# Design review of a nanobody against a Deltaproteobacteria FHA domain-containing protein

Target, an FHA domain-containing protein from a Deltaproteobacteria bacterium: MLDRTTVASGSSAGKVLVVRVVFERRGGQKVSGEWLYLLFGNQFLIGREEGCEIRIIDERISRKHCLIRLGEENASLTDLGSTNGTFRNGELVEDEIIIENRDKLNLGEAVVYKVRTCRRSGKLSSVRLHNGGEVYLLASNEILLGRFQESGDEVDLMIYDESVQPKHCRIEHFYNDNFIVALSPEAPLFVNGNPVKELGLKDGDLVELGGTAFRWKIISMT

Starting binder, a 121-residue nanobody: QVQLVESGGRLVQTGGSLRLSCAASGDTFSTFVMGWFRQAPGKEREFVAAIMRFSGRTYYADSVAGRFTISRDNAKNTVALQMNSLKPEDTAIYYCAASLRSSSGNNWQYWGQGTQVTVSS

A model of the two together, with the target as the first chain:
Amino acid sequence: MLDRTTVASGSSAGKVLVVRVVFERRGGQKVSGEWLYLLFGNQFLIGREEGCEIRIIDERISRKHCLIRLGEENASLTDLGSTNGTFRNGELVEDEIIIENRDKLNLGEAVVYKVRTCRRSGKLSSVRLHNGGEVYLLASNEILLGRFQESGDEVDLMIYDESVQPKHCRIEHFYNDNFIVALSPEAPLFVNGNPVKELGLKDGDLVELGGTAFRWKIISMT
Amino acid sequence: QVQLVESGGRLVQTGGSLRLSCAASGDTFSTFVMGWFRQAPGKEREFVAAIMRFSGRTYYADSVAGRFTISRDNAKNTVALQMNSLKPEDTAIYYCAASLRSSSGNNWQYWGQGTQVTVSS
Repeated sequence: MLDRTTVASGSSAGKVLVVRVVFERRGGQKVSGEWLYLLFGNQFLIGREEGCEIRIIDERISRKHCLIRLGEENASLTDLGSTNGTFRNGELVEDEIIIENRDKLNLGEAVVYKVRTCRRSGKLSSVRLHNGGEVYLLASNEILLGRFQESGDEVDLMIYDESVQPKHCRIEHFYNDNFIVALSPEAPLFVNGNPVKELGLKDGDLVELGGTAFRWKIISMT
Repeated sequence: QVQLVESGGRLVQTGGSLRLSCAASGDTFSTFVMGWFRQAPGKEREFVAAIMRFSGRTYYADSVAGRFTISRDNAKNTVALQMNSLKPEDTAIYYCAASLRSSSGNNWQYWGQGTQVTVSS
């Protein structure tokens, strides 16, 4: 395996990694049925066809229905000629639009996503799409994980656990690897029971930060 | 804050070898991802190689994989690029770069002044 050496290639540009982050412990207590999808990339195709980064199996959704693009400043949404349309807050999307925090995106009357954006230092860090309990966290190449706080800078993945530092660790997507990085000695980080400062996450790894633990499950790389 | 100074660029013949070095000043060198980029005349600056902070994991552009080796010495605050089997298309100004984050693209935080490598036929 290429743990020490990875060939960077042009085929890694535009690829999207899909990971299911499955929580197993929070505040020292076992939990189940709590997960989110983490997607690293700069463009996310939503549609019914296999190979879409966000696949919705519903006949009201076109094969390639719409596209979300992450830029440095903003995220955008483009309808790709869908049969039943894409609507932002009830208005038909005909051209590329800028996604705003708290937008409601209705895709073909089949799915409605509530949007939450995360910004740091004026730049877009991530976009979350919420449909009931299902969450897609979209980021270009990194996310910050930390304790939920009512004030201060946002983190991309909020942990409701007082033993977690406000800014505890970062997951950095770099070529074909995803590194988890501890942000300080006061923010201990464990992978499969071993303390780490920086480690490339592999499928099935158990990540522990404070009293919280989640499983890193790689779903696809498209 | 870090300052980067490259050295070792020169004229070499096709098939030859060359070792570039980058000296870093400032505290906490070991916390930076280190990398090399290059820019040929008339082209955009492109990624060459990177080495991670603690794991030592390395990355290479397809065009140099198997020929170039990046290494770092945290005790001496240096990063090196060993270039073997050089080709004329390797001719470029080579830049040392550093970042606290391993994010890809051109958003690395610190850059050196560059060192010229010229590979003759």

The site lay mostly on target strands, where the aromatic Phe174, Tyr175 and Phe179 sat among the acidic Asp3, Glu142, Glu172, Asp177 and Glu198, with Arg170 nearby. The starting binder met it chiefly through CDR2, helped by CDR3 and the framework. Numbering is sequential along each chain and follows no antibody scheme. Nothing was assayed; all structures and effects on binding were computed.

1. Y59M, in CDR2, gave a large predicted loss of binding relative to the starting design, the first incumbent. Binder Tyr59 had rested against target Thr6, Phe174, Tyr175 and Phe179 and hydrogen-bonded to Asp177. The mutant could not be placed reliably on the target. Methionine has neither a ring nor a hydroxyl, and either loss may have mattered.

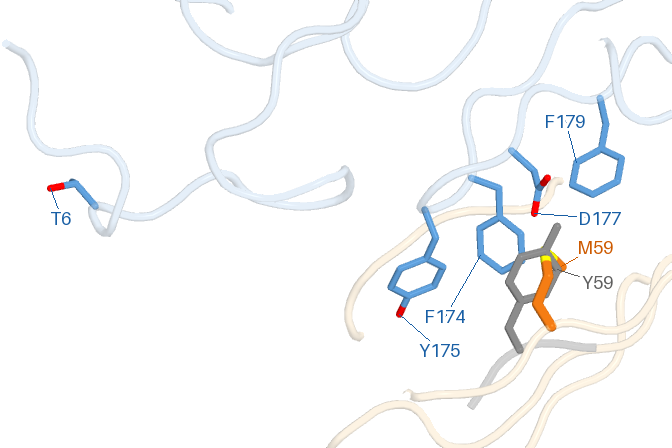
Y59M, with the old side chain gray, the new one orange, and target Thr6, Phe174, Tyr175, Asp177 and Phe179 blue. Dashes in these pictures mark polar contacts in a single prediction; the discussion ignores those that don't recur across predictions.

2. The S55N/R57T mutant seemed, in the model, to bind far less strongly than the incumbent. In CDR2, Ser55 had hydrogen-bonded to target Glu198, and Arg57 had formed salt bridges with target Asp3 and Asp177. No dependable binding mode emerged. Short, neutral threonine cannot replace those bridges, although the two mutations were not separated.

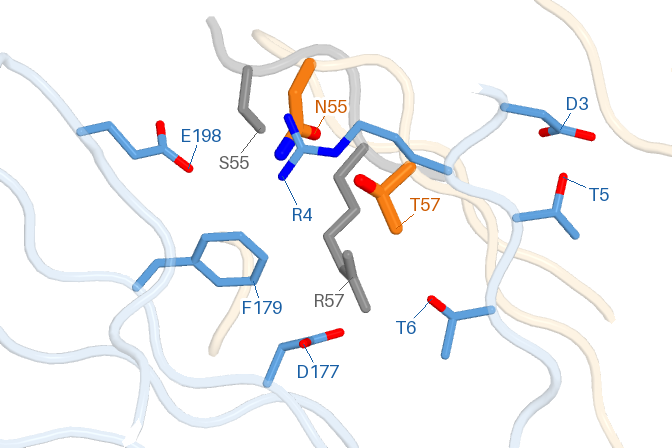
S55N and R57T, with target residues including Asp3, Asp177, Phe179 and Glu198.

3. Within CDR2, R57Y with Y59N greatly decreased predicted affinity. Both original side chains had engaged target Asp177 and Phe179, and the mutant's position was uncertain. A new tyrosine at binder position 57 apparently could not make up for losing both the charge there and the ring at 59.

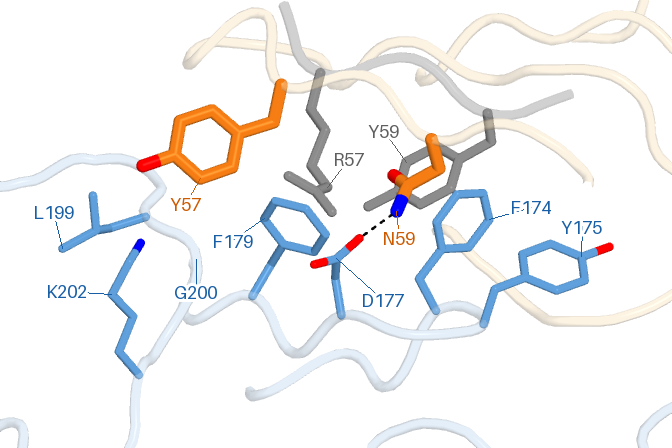
R57Y and Y59N, with target residues including Phe174, Tyr175, Asp177 and Phe179.

4. Following M52R in CDR2 and R101K in CDR3, the binder was predicted to bind more strongly, and it became the incumbent. Binder Arg52 kept methionine's packing against target Phe174, Phe179 and Glu198 while adding salt bridges to Glu172 and Glu198. A long side chain with a charged tip plausibly suited these rings flanked by acids. Binder Lys101 still touched target Glu142 without the former salt bridge, but no longer lay close to the like charge of target Arg170. Elsewhere, binder Val33 reached target Phe174, binder Thr58 paired its backbone with target Asp3, and binder Ser102 lost its hydrogen bonds to target Glu172. The gain belonged to the two mutations together.

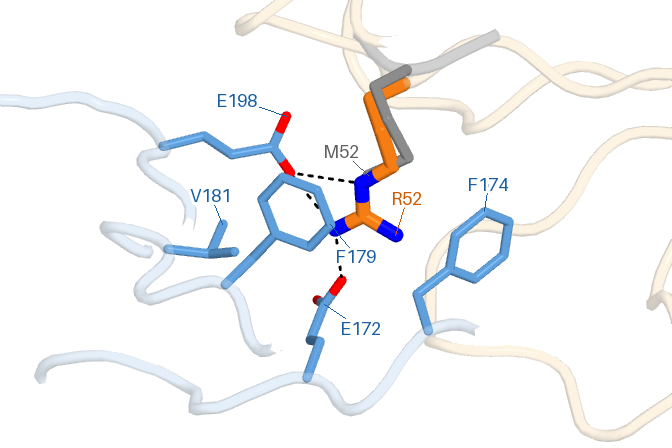
M52R, with target Glu172, Phe174, Phe179, Val181 and Glu198.

5. F32Y with S103P raised predicted affinity, and both were carried forward. Binder position 32, in CDR1, made no lasting target contact with either side chain. In CDR3, Ser103 had only grazed target Asn141 and Phe174, whereas proline packed against the Phe174 ring. Proline may also have stiffened the loop, but its contribution was not isolated.

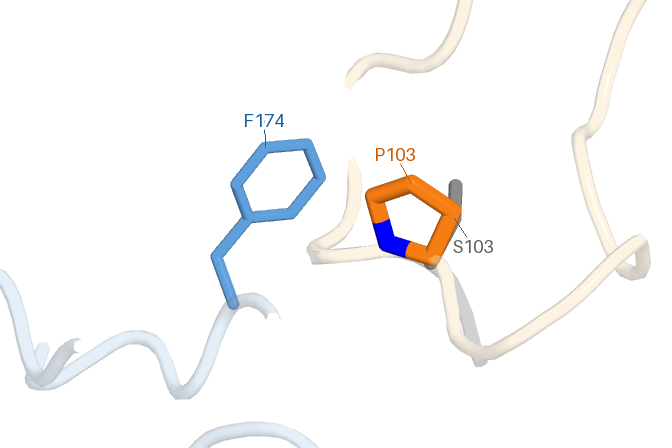
S103P, with target Phe174.

6. For R52H, the computed result was a large loss of binding relative to the incumbent. Histidine still lay against target Phe174 and Phe179, but a hydrogen bond to Glu198 replaced the salt bridges to Glu172 and Glu198. Binder Ser55 also lost hold of target Glu198, although binder Arg53 gained a bridge to it. Ring packing seemed insufficient without arginine's reach and charge.

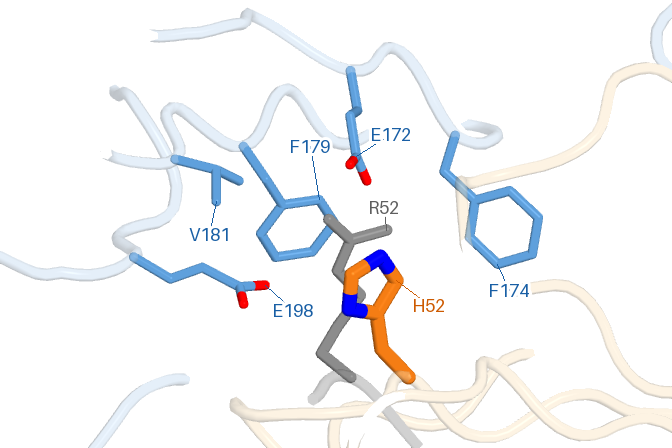
R52H, with target Glu172, Phe174, Phe179, Val181 and Glu198.

7. The R52G mutant appeared in the prediction to bind much less strongly than the incumbent. It had no well-defined placement. Glycine removed the entire side chain that had linked the target's acids and rings, and may have loosened CDR2 as well.

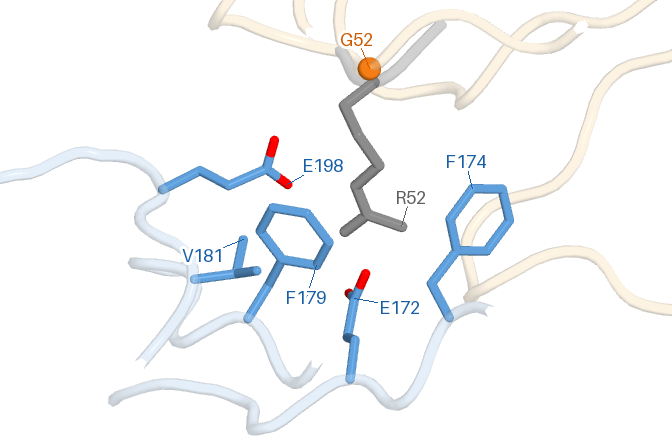
R52G laid onto the earlier design's pose, with target Glu172, Phe174, Phe179 and Glu198.

8. Together, R52V and S102H sharply decreased the binder's modelled affinity. Of arginine's target partners, valine retained only Phe174, and binder Ser55 lost its hydrogen bonds to target Glu198. In CDR3, His102 gave up serine's bonds to target Asn141, Glu142 and His173, instead bonding to Glu172 and contacting Phe174 and Phe179. Reaching these residues from CDR3 apparently did not substitute for binder Arg52.

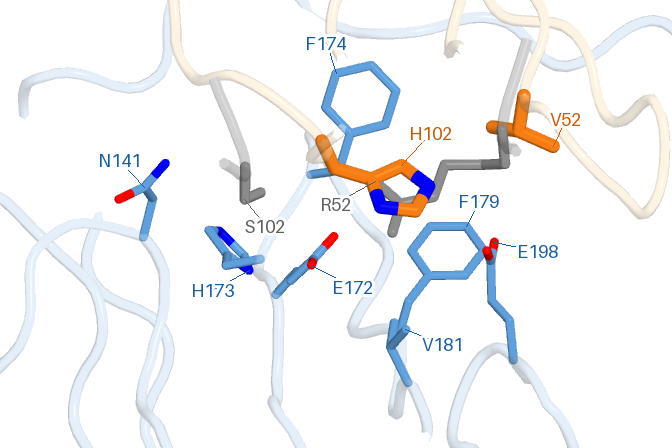
R52V and S102H, with target residues including Asn141, Glu172, Phe174, Phe179 and Glu198.

9. After R57E, the binder was expected to bind more weakly. Arginine had formed salt bridges with target Asp3 and Asp177 and a hydrogen bond with Thr5. Glutamate kept contact with target Phe179 but put a negative charge beside Asp177, a likely source of repulsion. Neighbouring binder Thr58 also lost its bonds to the backbone of target Asp3.

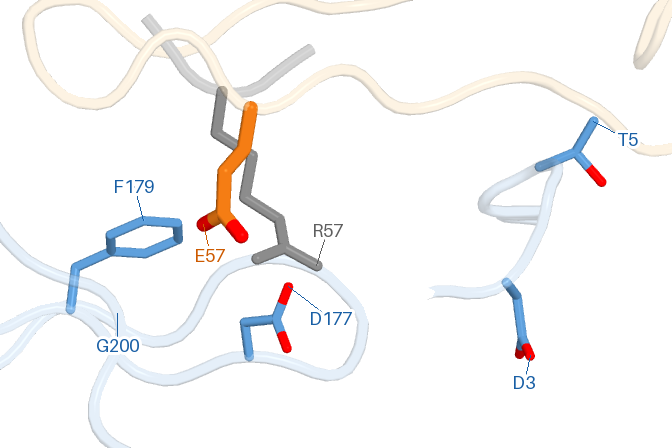
R57E, with target Asp3, Thr5, Asp177, Phe179 and Gly200.

10. S102T with S104L, both in CDR3, left predicted affinity about unchanged, and the incumbent stayed. Binder Thr102 kept a hydroxyl, hydrogen-bonding to target Glu142 and Glu172 while losing serine's bond to the His173 backbone, perhaps an even trade. Binder Leu104, like serine before it, only brushed target Asn141, so its added bulk found little use.

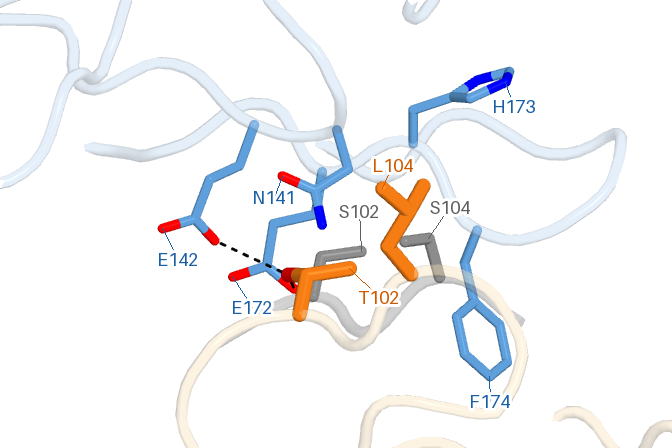
S102T and S104L, with target Asn141, Glu142, Glu172, His173 and Phe174.

11. The F54Y/P103K mutant showed a loss in predicted binding against the incumbent. In CDR2, Tyr54 lay against target Lys197 and Glu198 just as phenylalanine had. In CDR3, Lys103 scarcely reached target Phe174, and binder Ser102 lost its hydrogen bonds to target Asn141, Glu142 and His173. This suggested that proline had supported the loop's shape, though a cost from tyrosine could not be excluded.

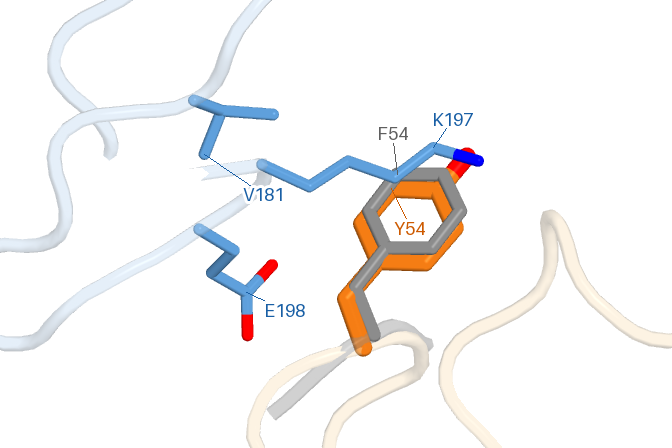
F54Y, with target Val181, Lys197 and Glu198.

12. As modelled, R52S seemed to bind far less strongly than the incumbent. Serine kept only the contact with target Phe174, and the binder shifted, its Arg53 leaving target Glu172 for Asn141 and Glu142. The lost salt bridges had probably helped fix the binder's orientation.

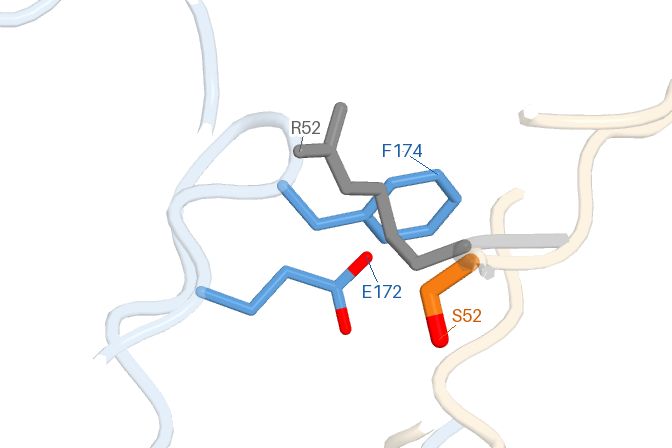
R52S, with the old binder laid onto the new pose beside target Glu172 and Phe174.

13. Within CDR2, R52P with F54M greatly decreased computed affinity. The binder again moved: its Pro52 touched only target Phe174, its Met54 had no steady contact where phenylalanine had met target Lys197 and Glu198, and its Ser55 let go of target Glu198. A new backbone hydrogen bond from binder Gly105 to target Tyr175 evidently did not compensate.

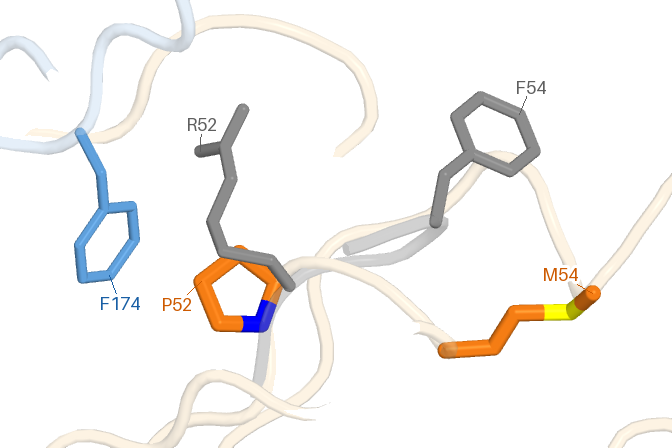
R52P and F54M, with the old binder laid onto the new pose beside target Phe174.

14. Following R52M and F54I, the binder was predicted to bind much more weakly. No trustworthy complex was obtained. Methionine removed the charge facing target Glu172 and Glu198, and isoleucine removed the ring beside target Lys197. The starting binder had docked with Met52, so the change at 54 may have added to the damage.

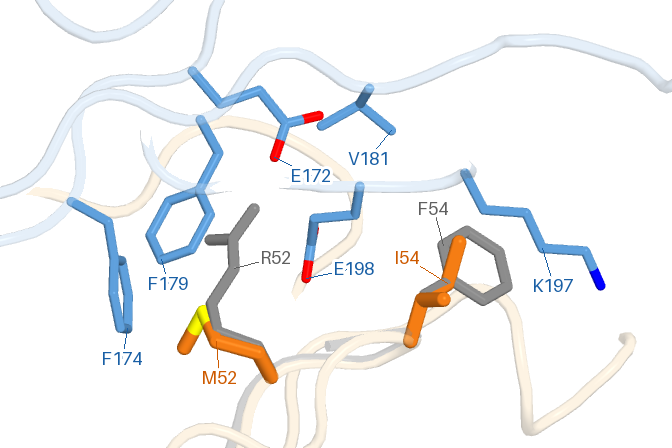
R52M and F54I laid onto the earlier design's pose, with target Glu172, Phe174, Phe179, Lys197 and Glu198.

15. G56M, in CDR2, kept predicted affinity about the same and was not retained. Glycine had barely met target Asp3, and methionine only skimmed Leu2 and Asp3. The position seemed to offer room for a side chain but little to bury it against.

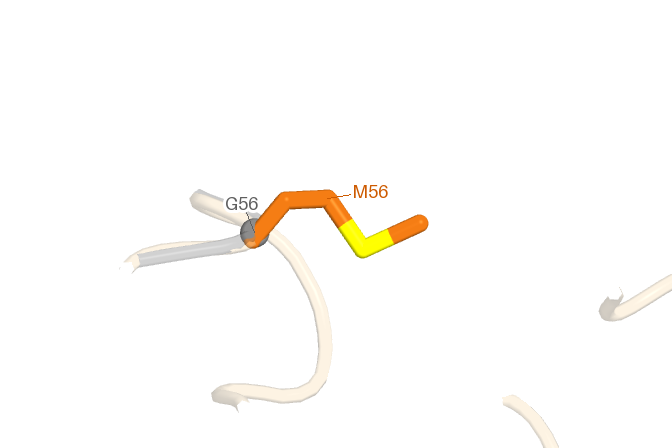
G56M, with no target residue close enough to be drawn.

16. For R53K, in CDR2, the result was a predicted gain in binding over the incumbent, and the mutation was kept. Lysine preserved the salt bridge to target Glu172 and added a backbone hydrogen bond to Glu198. It remained near target Arg170, so the like charges were still close. The smaller side chain may have let the loop settle better.

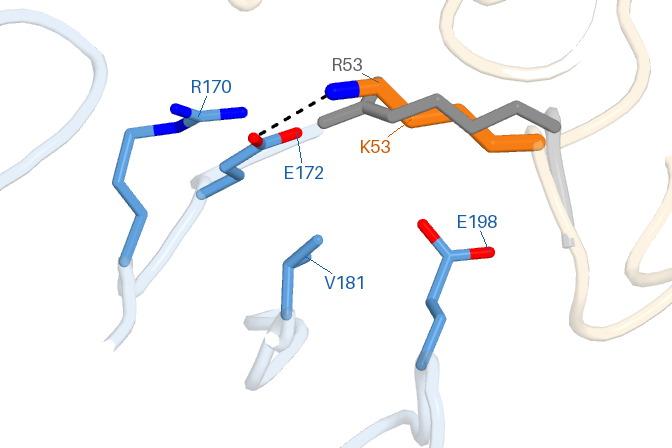
R53K, with target Arg170, Glu172, Val181 and Glu198.

The best design carried F32Y, M52R, R53K, R101K and S103P. It was predicted to bind far better than the start, with a confidently modelled interface.

Final sequence: QVQLVESGGRLVQTGGSLRLSCAASGDTFSTYVMGWFRQAPGKEREFVAAIRKFSGRTYYADSVAGRFTISRDNAKNTVALQMNSLKPEDTAIYYCAASLKSPSGNNWQYWGQGTQVTVSS

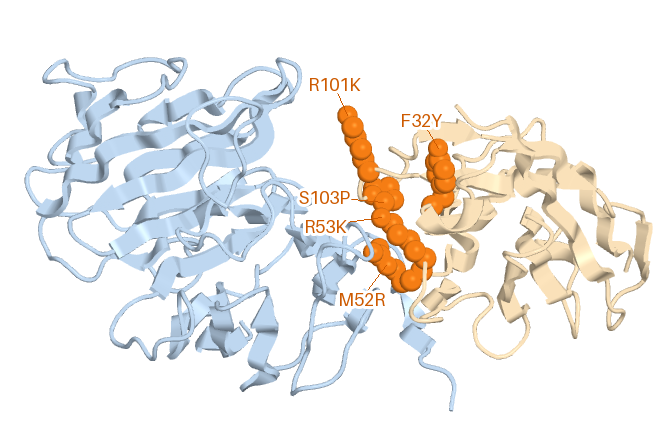
The final complex, with the target pale blue, the binder pale orange and the side chains that differ from the start as orange spheres.

The predictions favored a positively charged CDR2 that covered the target's rings while pairing with the surrounding acids. The clearest preference was binder Arg52, lying across target Phe174 and Phe179 and bridging to Glu172 and Glu198; every mutant that replaced it fared far worse. Also favored were binder Lys53 at target Glu172, binder Arg57 at target Asp177, and binder Tyr59, with its ring on the aromatic patch and a hydrogen bond to that same aspartate.

Less directly, the predictions supported a phenyl ring at binder position 54 and a small hydrogen-bond donor at 55, both facing target Glu198, along with a small hydroxyl side chain at 102 and proline at 103 against target Phe174. In the final model, binder Thr58, Tyr60 and Asp62 also paired backbones with target Asp3, Thr5 and Val7. The predictions disfavored shorter or neutral residues at binder position 52, an acid at 57 and loss of the tyrosine at 59, while added hydrophobic bulk at 56 or 104 brought no evident benefit.